A methionine on a loop between helices is the most distinctive residue of this site, and the starting nanobody surrounds it with framework and all three CDRs. The target is a predicted bacterial transcriptional regulator.

Target: MEKKNVSKGDIAIGQRIRKIREEKSMTQKKLAEKVMVSPSSITRLESGQTMVSVFTIIKIAEVLNTSISFLLSGDEDDLNKSDILEIAKKLDRCTTEQREILLQSFGNILDAFFLS

Starting nanobody: EVQLVESGGGLVQPGGSLRLSCAASGYTFSRLILGWYRQAPGKGREFVAAIYGNDNTNYADSVKGRFTISRDNSKNTVYLQMNSLRAEDTAVYYCAAVKIFSSGDIYWGQGTQVTVSS

Backbone model:
């Protein structure tokens, strides 16, 4: 049976975003401005009603000064195989150009994270 | 640094169409998130649309279904196709960009006037 955890994962990602945003005393409107989405997109993302593109997640992590790994998994030390497979499936939906950008940027972010 | 130049604004009748263009330079185009904002007289600047990849888009509710954002990476250009225009769409339209992997603020174009009037 194919495990469907997207809606549960979406809620967890949204809650982590909300928590970090509130810790920085940033409004949903301000976050929306900094990442170039509608304010309602941030509201729906944080409540788990909608997921956004990987590009938007990357920019949110940048704006909130947190890691993409923490936003996606909640555990910076451990990604299990099913999480890695799910990320790989999403990357397969990208164009070759998009995937190259994401993988290079992912690598650069990971390198910067571990070398700091 | 990132430079954005808009074109395509003008005067159009209600129900008409316009296509705005924005040429980007000074940075790697594929590493930009691109979009459009607008500002009507006496109002604040409001989000219209953004594009994050070839098919990842986000629209303000007021324009959804009427406006389409797209990009042409070979021309370093983002477009806003505006259909079924209404008087309330009258505004200065600004091209906007952010670098995906930088903490910097939004880069803005000079703006292009769109006027929807009988």
């Amino acid at each position: 049976m194919e495990k469907k955890n997207v809606s549960k994962g979406d809620i967890a990602i949204g809650q982590r975003i909300r928590k970090i945003r509130e810790e920085k005393s940033m409004t949903q409107k301000k976050l929306a401005e900094k990442v170039m989405v509608s304010p309602s997109s941030i509201t729906r993302l944080e409540s788990g009603q909608t997921m956004v593109s990987v590009f938007t997640i990357i920019k949110i992590a940048e704006v909130l000064n947190t890691s993409i790994s923490f936003l996606l998994s909640g555990d910076e030390d451990d990604l299990n195989k099913s999480d890695i497979l799910e990320i790989a499936k999403k990357l397969d939906r990208c164009t070759t150009e998009q995937r190259e950008i994401l993988l290079q940027s992912f690598g650069n972010i990971l390198d910067a994270f571990f070398l700091s | 640094e990132v430079q954005l130049v808009e074109s395509g604004g003008g005067l159009v009748q209600p129900g008409g169409s316009l296509r705005l263009s924005c040429a980007a330079s000074g940075y790697t185009f594929s590493r930009l998130i691109l979009g459009w904002y607008r500002q009507a007289p006496g109002k604040g600047r409001e989000f219209v649309a953004a594009i994050y990849g070839n098919d990842n888009t986000n629209y303000a509710d007021s324009v959804k279904g009427r406006f389409t954002i797209s990009r042409d990476n070979s021309k370093n250009t983002v477009y806003l196709q505006m259909n079924s225009l209404r008087a309330e769409d009258t505004a200065v339209y600004y091209c906007a960009a952010v670098k995906i992997f930088s903490s910097g603020d939004i880069y803005w174009g000079q703006g292009t006037q769109v006027t929807v009037s009988s």

Every structure here is modelled, and every verdict on binding is a prediction from the modelled interface, not a measurement. Numbering is sequential along each chain, not an antibody scheme. All swaps are in the binder, and each mutant is built from the running best and compared with it.

That methionine, target M36, meets binder I33, F47, A50, A96 and V98. Nearby, CDR2 reaches target S38, S41 and F55, while CDR3 lies along target K59 and E62.

What happens with S to Q at position 102 and S to L at position 103, both in CDR3?

Result: The pair is expected to hurt. The serines use their backbones to hydrogen-bond to target K59 and E62. Larger side chains may disturb that arrangement, but the mutant cannot be placed reliably, so this is a guess.

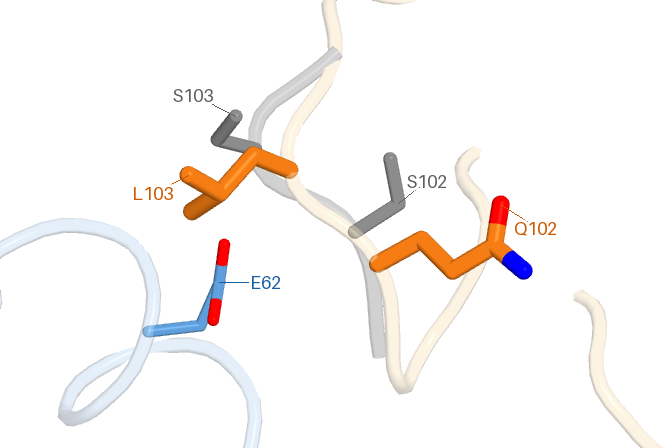
S to Q at 102 and S to L at 103 near target E62, with old side chains gray, new ones orange and target residues blue. Here and below, any dashes link polar atoms that lie close in one sampled model; some don't hold up in repeat predictions, and the text doesn't count them.

What about A to L at position 50 and Y to N at position 59, in CDR2?

Result: This mutant is far inferior by the score. Binder A50 rests against target M36, while binder Y59 only grazes target S38. Leucine may crowd the methionine, though with two swaps and no trustworthy pose the cause stays open.

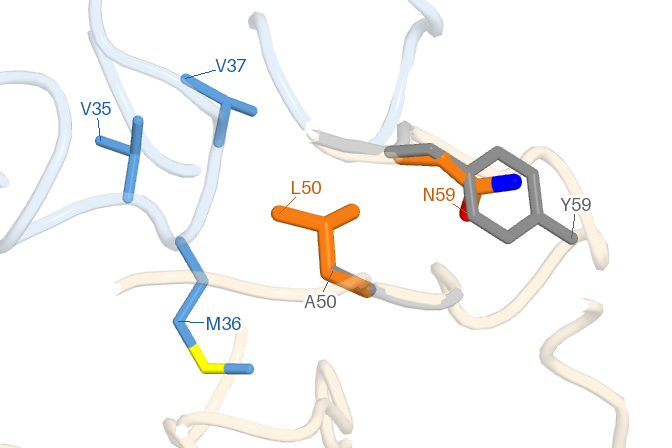
A to L at 50 and Y to N at 59, with target V35, M36 and V37.

How does N to D at position 58, in CDR2, fare?

Result: It is expected to help, and the mutant becomes the running best. Like asparagine, aspartate hydrogen-bonds to the backbone of target S38 and to the S38 and S41 side chains. Its charged carboxylate plausibly accepts these bonds more strongly. The pose also shifts, pairing binder R31 with target E100 and bringing binder F101 against target L103.

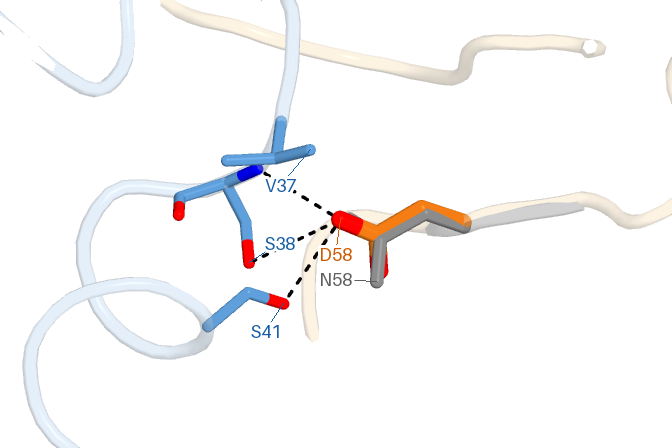
N to D at 58, with target V37, S38 and S41.

What follows from R to H at position 31, in CDR1, and S to G at position 103?

Result: By the score, the mutant is inferior. Histidine gives up arginine's salt bridge to target E100, while position 103 makes only glancing contact either way. Binder F101 also leaves target I58 and L103. Either swap could be responsible.

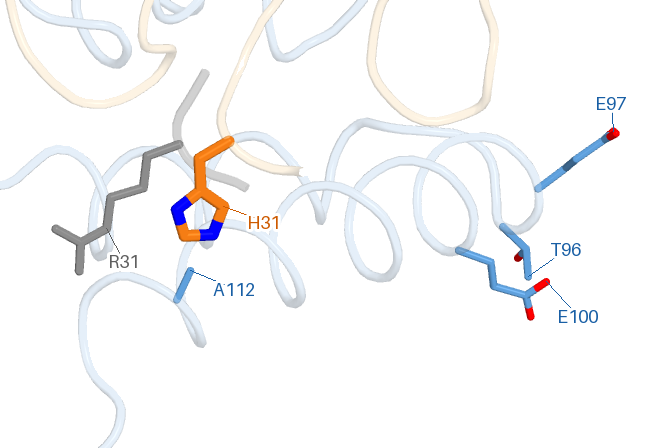
R to H at 31, with target T96, E97 and E100.

Now take G to P at position 53 and D to S at position 55, in CDR2. What is the effect?

Result: The mutant is superior by the score, and both swaps carry forward. Proline settles against target F55, which glycine only brushed, and may also stiffen the loop. Position 55 has no lasting contact before or after. Binder Y52 moves its hydrogen bond from the backbone of target M36 to that of V35, and gains target F55 and T56. The credit belongs to the pair.

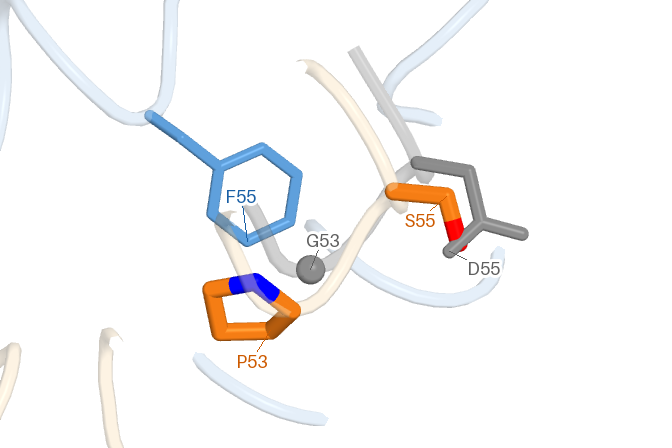
G to P at 53 and D to S at 55, with target F55.

What do N to W at position 54, in CDR2, and I to Y at position 106, in CDR3, do?

Result: Together they are expected to hurt. Tryptophan keeps target F55 and adds L103. Tyrosine keeps target E33 and M36, adds K34 and hydrogen-bonds to the E33 backbone. However, binder F101 loses target R99 and E100, so the added bulk may cost fit elsewhere.

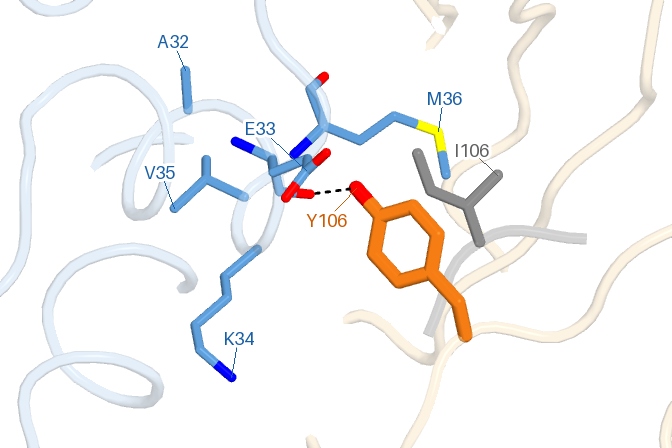
I to Y at 106, with target E33, K34 and M36.

How does F to I at position 101, in CDR3, compare?

Result: It is expected to hurt badly. Phenylalanine touches target I58, T96, R99, E100 and L103, whereas isoleucine misses I58 and E100. Binder Y52 also loses its bond to target V35, and new hydrogen bonds to target Q104 and D111 do not compensate. A side chain branched close to the backbone may suit this spot poorly.

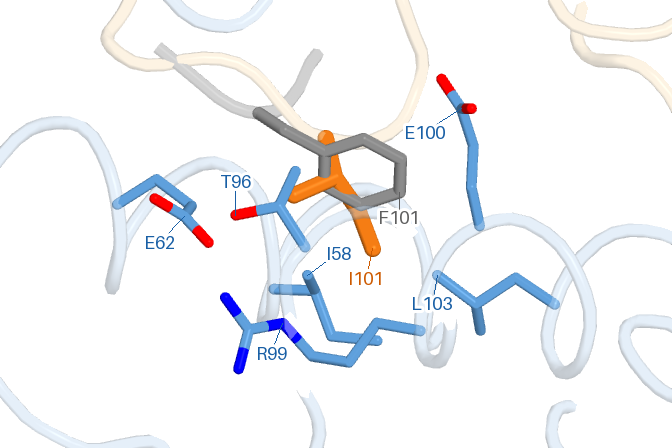
F to I at 101, with target I58, R99, E100 and L103.

And R to Y at position 31 with F to W at position 101?

Result: This combination is inferior by the score. Tyrosine trades the target E100 salt bridge for contacts with target L91, R99 and L103. Tryptophan keeps target I58 but otherwise moves to I84, I87, A88 and L91. Binder I33 loses target K59, and binder Y52 loses target V35 and V37, suggesting that the larger rings disturb the central fit.

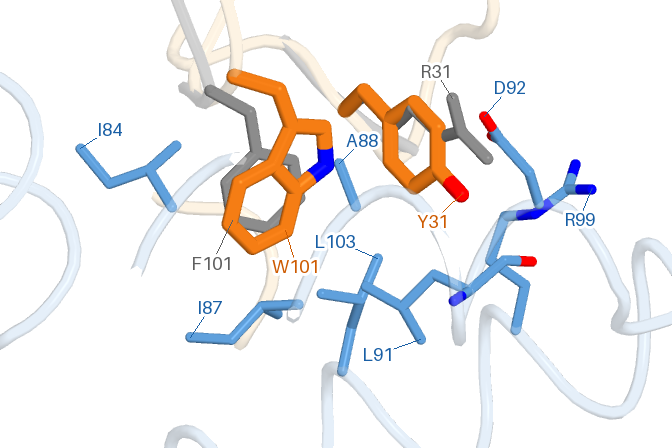
F to W at 101 and R to Y at 31, with target I84, I87, L91 and R99.

What comes of P to G at position 53 and D to N at position 58?

Result: The mutant is far inferior by the score. Glycine leaves target F55, as does binder N54. Asparagine keeps its bonds to target S41 and the S38 backbone but misses the S38 side chain. Binder S55 is still present, so it evidently cannot stand in for proline and aspartate together.

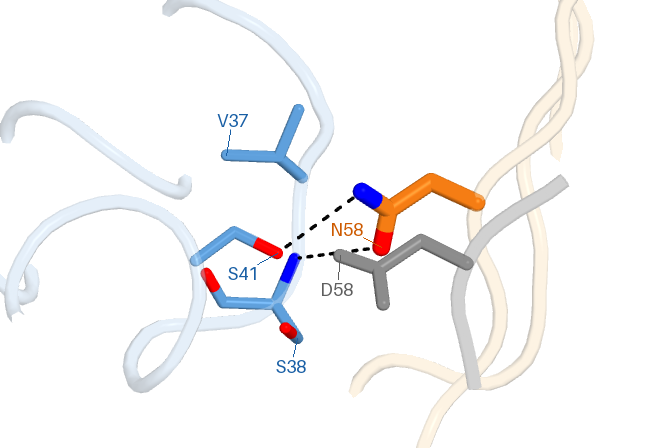
D to N at 58, with target V37, S38 and S41.

Where does L to Y at position 34, in CDR1, lead?

Result: The swap is expected to hurt. Both side chains hardly reach target M36, so direct contact does not explain it. This position usually faces the nanobody's core, where tyrosine could displace neighbours. In keeping with that, binder I33 loses target K59, and binder Y52 loses target V35 and T56.

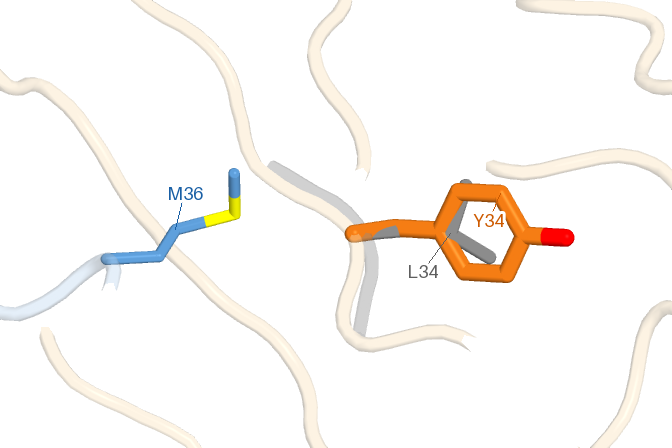
L to Y at 34, with target M36.

What is the effect of N to Y at position 56, in CDR2, and I to M at position 100, in CDR3?

Result: The pair is expected to help and joins the running best. Tyrosine replaces a hydrogen bond to target S53 with packing. Methionine keeps target F55 and adds I58, plausibly because its flexible chain reaches further across this hydrophobic patch. Elsewhere, binder N54, D61 and S103 gain polar links to target D111, R44 and E62, respectively. Neither swap is tested alone.

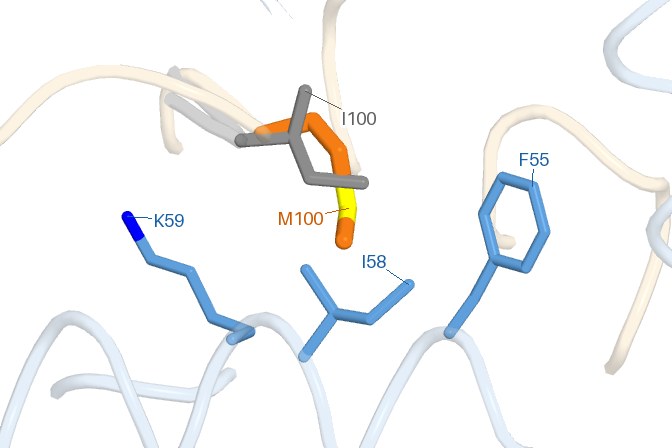
I to M at 100, with target F55, I58 and K59.

What about N to D at position 54 with G to S at position 104, in CDR3?

Result: The score is about level, so the running best stays. Aspartate remains on target F55 but hydrogen-bonds to target S53 instead of D111. Serine adds only faint contacts. Binder D105 loses its salt bridge to target K34 with no evident net cost.

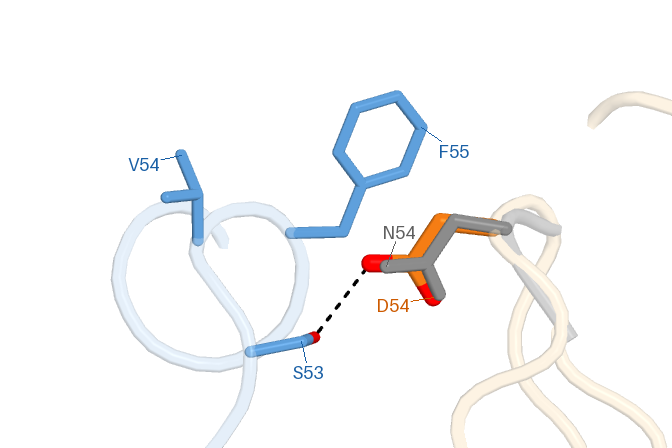
N to D at 54, with target S53, V54 and F55.

Suppose N to D at position 54 comes with R to L at position 31. What then?

Result: Little change is expected, and neither swap is kept. Binder R31 no longer holds any target residue steadily in the running best, so there is no salt bridge to lose, and leucine finds target R99. Aspartate again bonds to target S53, though it sits near the like charge of target D111.

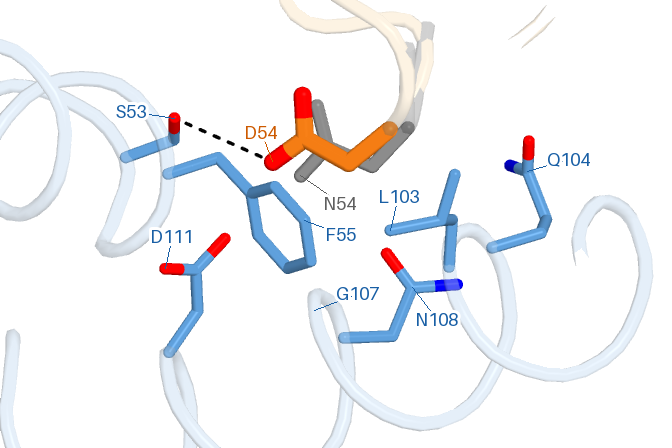
N to D at 54, with target S53, F55 and D111.

What does N to D at position 54 do alone?

Result: It is expected neither to help nor to hurt, and is not adopted. Contact with target F55 persists, and the bond to target S53 may offset the one lost to D111. By comparison, the swaps at 104 and 31 in the previous two mutants look roughly neutral too.

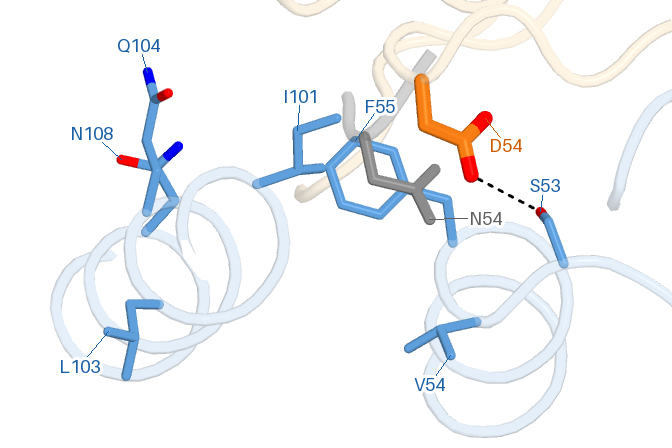
N to D at 54, with target S53, F55 and L103.

How do F to L at position 101 and I to F at position 106 fare?

Result: The mutant scores about the same, leaving the running best in place. Leucine keeps target L103 and adds T96, R99 and E100. Phenylalanine keeps target M36 and adds E33 and K34. CDR3's polar links to target E62 and K34 disappear, perhaps cancelling these gains. In this setting position 101 needs no ring, which hints that isoleucine's problem is its shape.

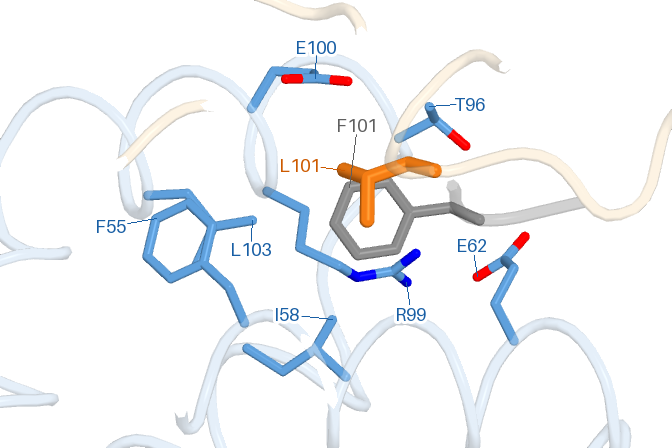
F to L at 101, with target T96, R99, E100 and L103.

What follows from S to L at position 55 and S to G at position 102?

Result: No real difference is expected, and the swaps are set aside. Position 55 stays clear of the target. Glycine keeps the backbone bond to target K59 and takes over the one to target E62 from binder S103. Such bonds need no side chain, which probably explains the tolerance.

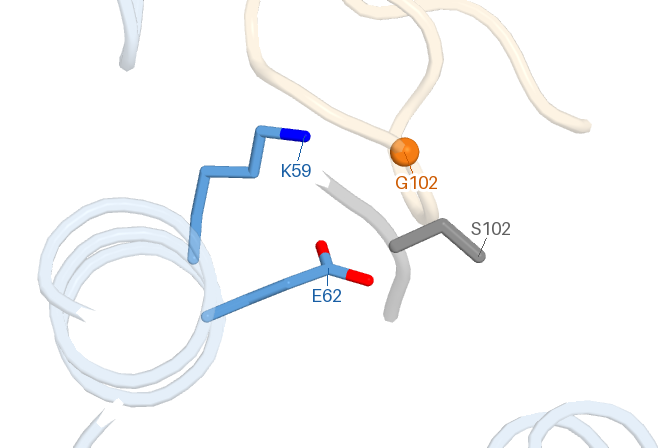
S to G at 102, with target K59 and E62.

The best design overall carries G to P at position 53, D to S at 55, N to Y at 56, N to D at 58 and I to M at 100. It is far superior to the start by the score, and its modelled interface is confident.

Final nanobody: EVQLVESGGGLVQPGGSLRLSCAASGYTFSRLILGWYRQAPGKGREFVAAIYPNSYTDYADSVKGRFTISRDNSKNTVYLQMNSLRAEDTAVYYCAAVKMFSSGDIYWGQGTQVTVSS

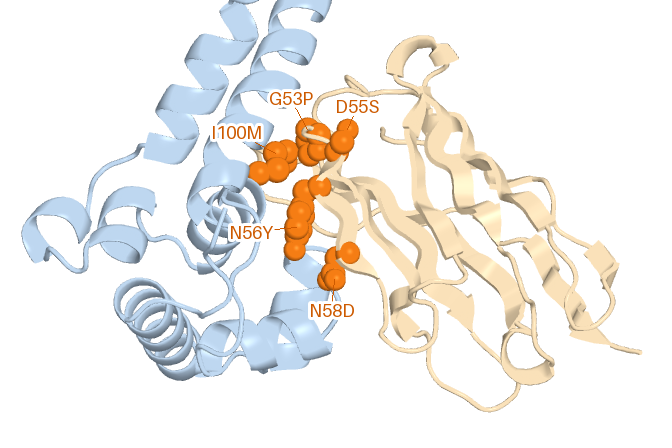
The final complex, with the target pale blue, the binder pale orange and side chains that differ from the start as orange spheres.

The predictions favor a hydrophobic cradle for target M36, formed by binder I33, F47, A50, V98 and I106. They favor aspartate at binder position 58, accepting hydrogen bonds from target S38 and S41. Around target F55, I58 and S53, they favor binder Y52 together with proline at 53, tyrosine at 56 and methionine at 100, though those three were each introduced with a partner swap.

Binder position 54 takes asparagine or aspartate. Position 101 suits phenylalanine or, alongside F106, leucine. Small residues at 102 and 103 appear to let the backbone meet target K59 and E62.

The predictions argue against isoleucine at binder position 101 and tyrosine at 34. With less certainty, since the swaps came in pairs, they also discourage extra bulk at 50, 102 and 103, and tryptophan at 54 or 101.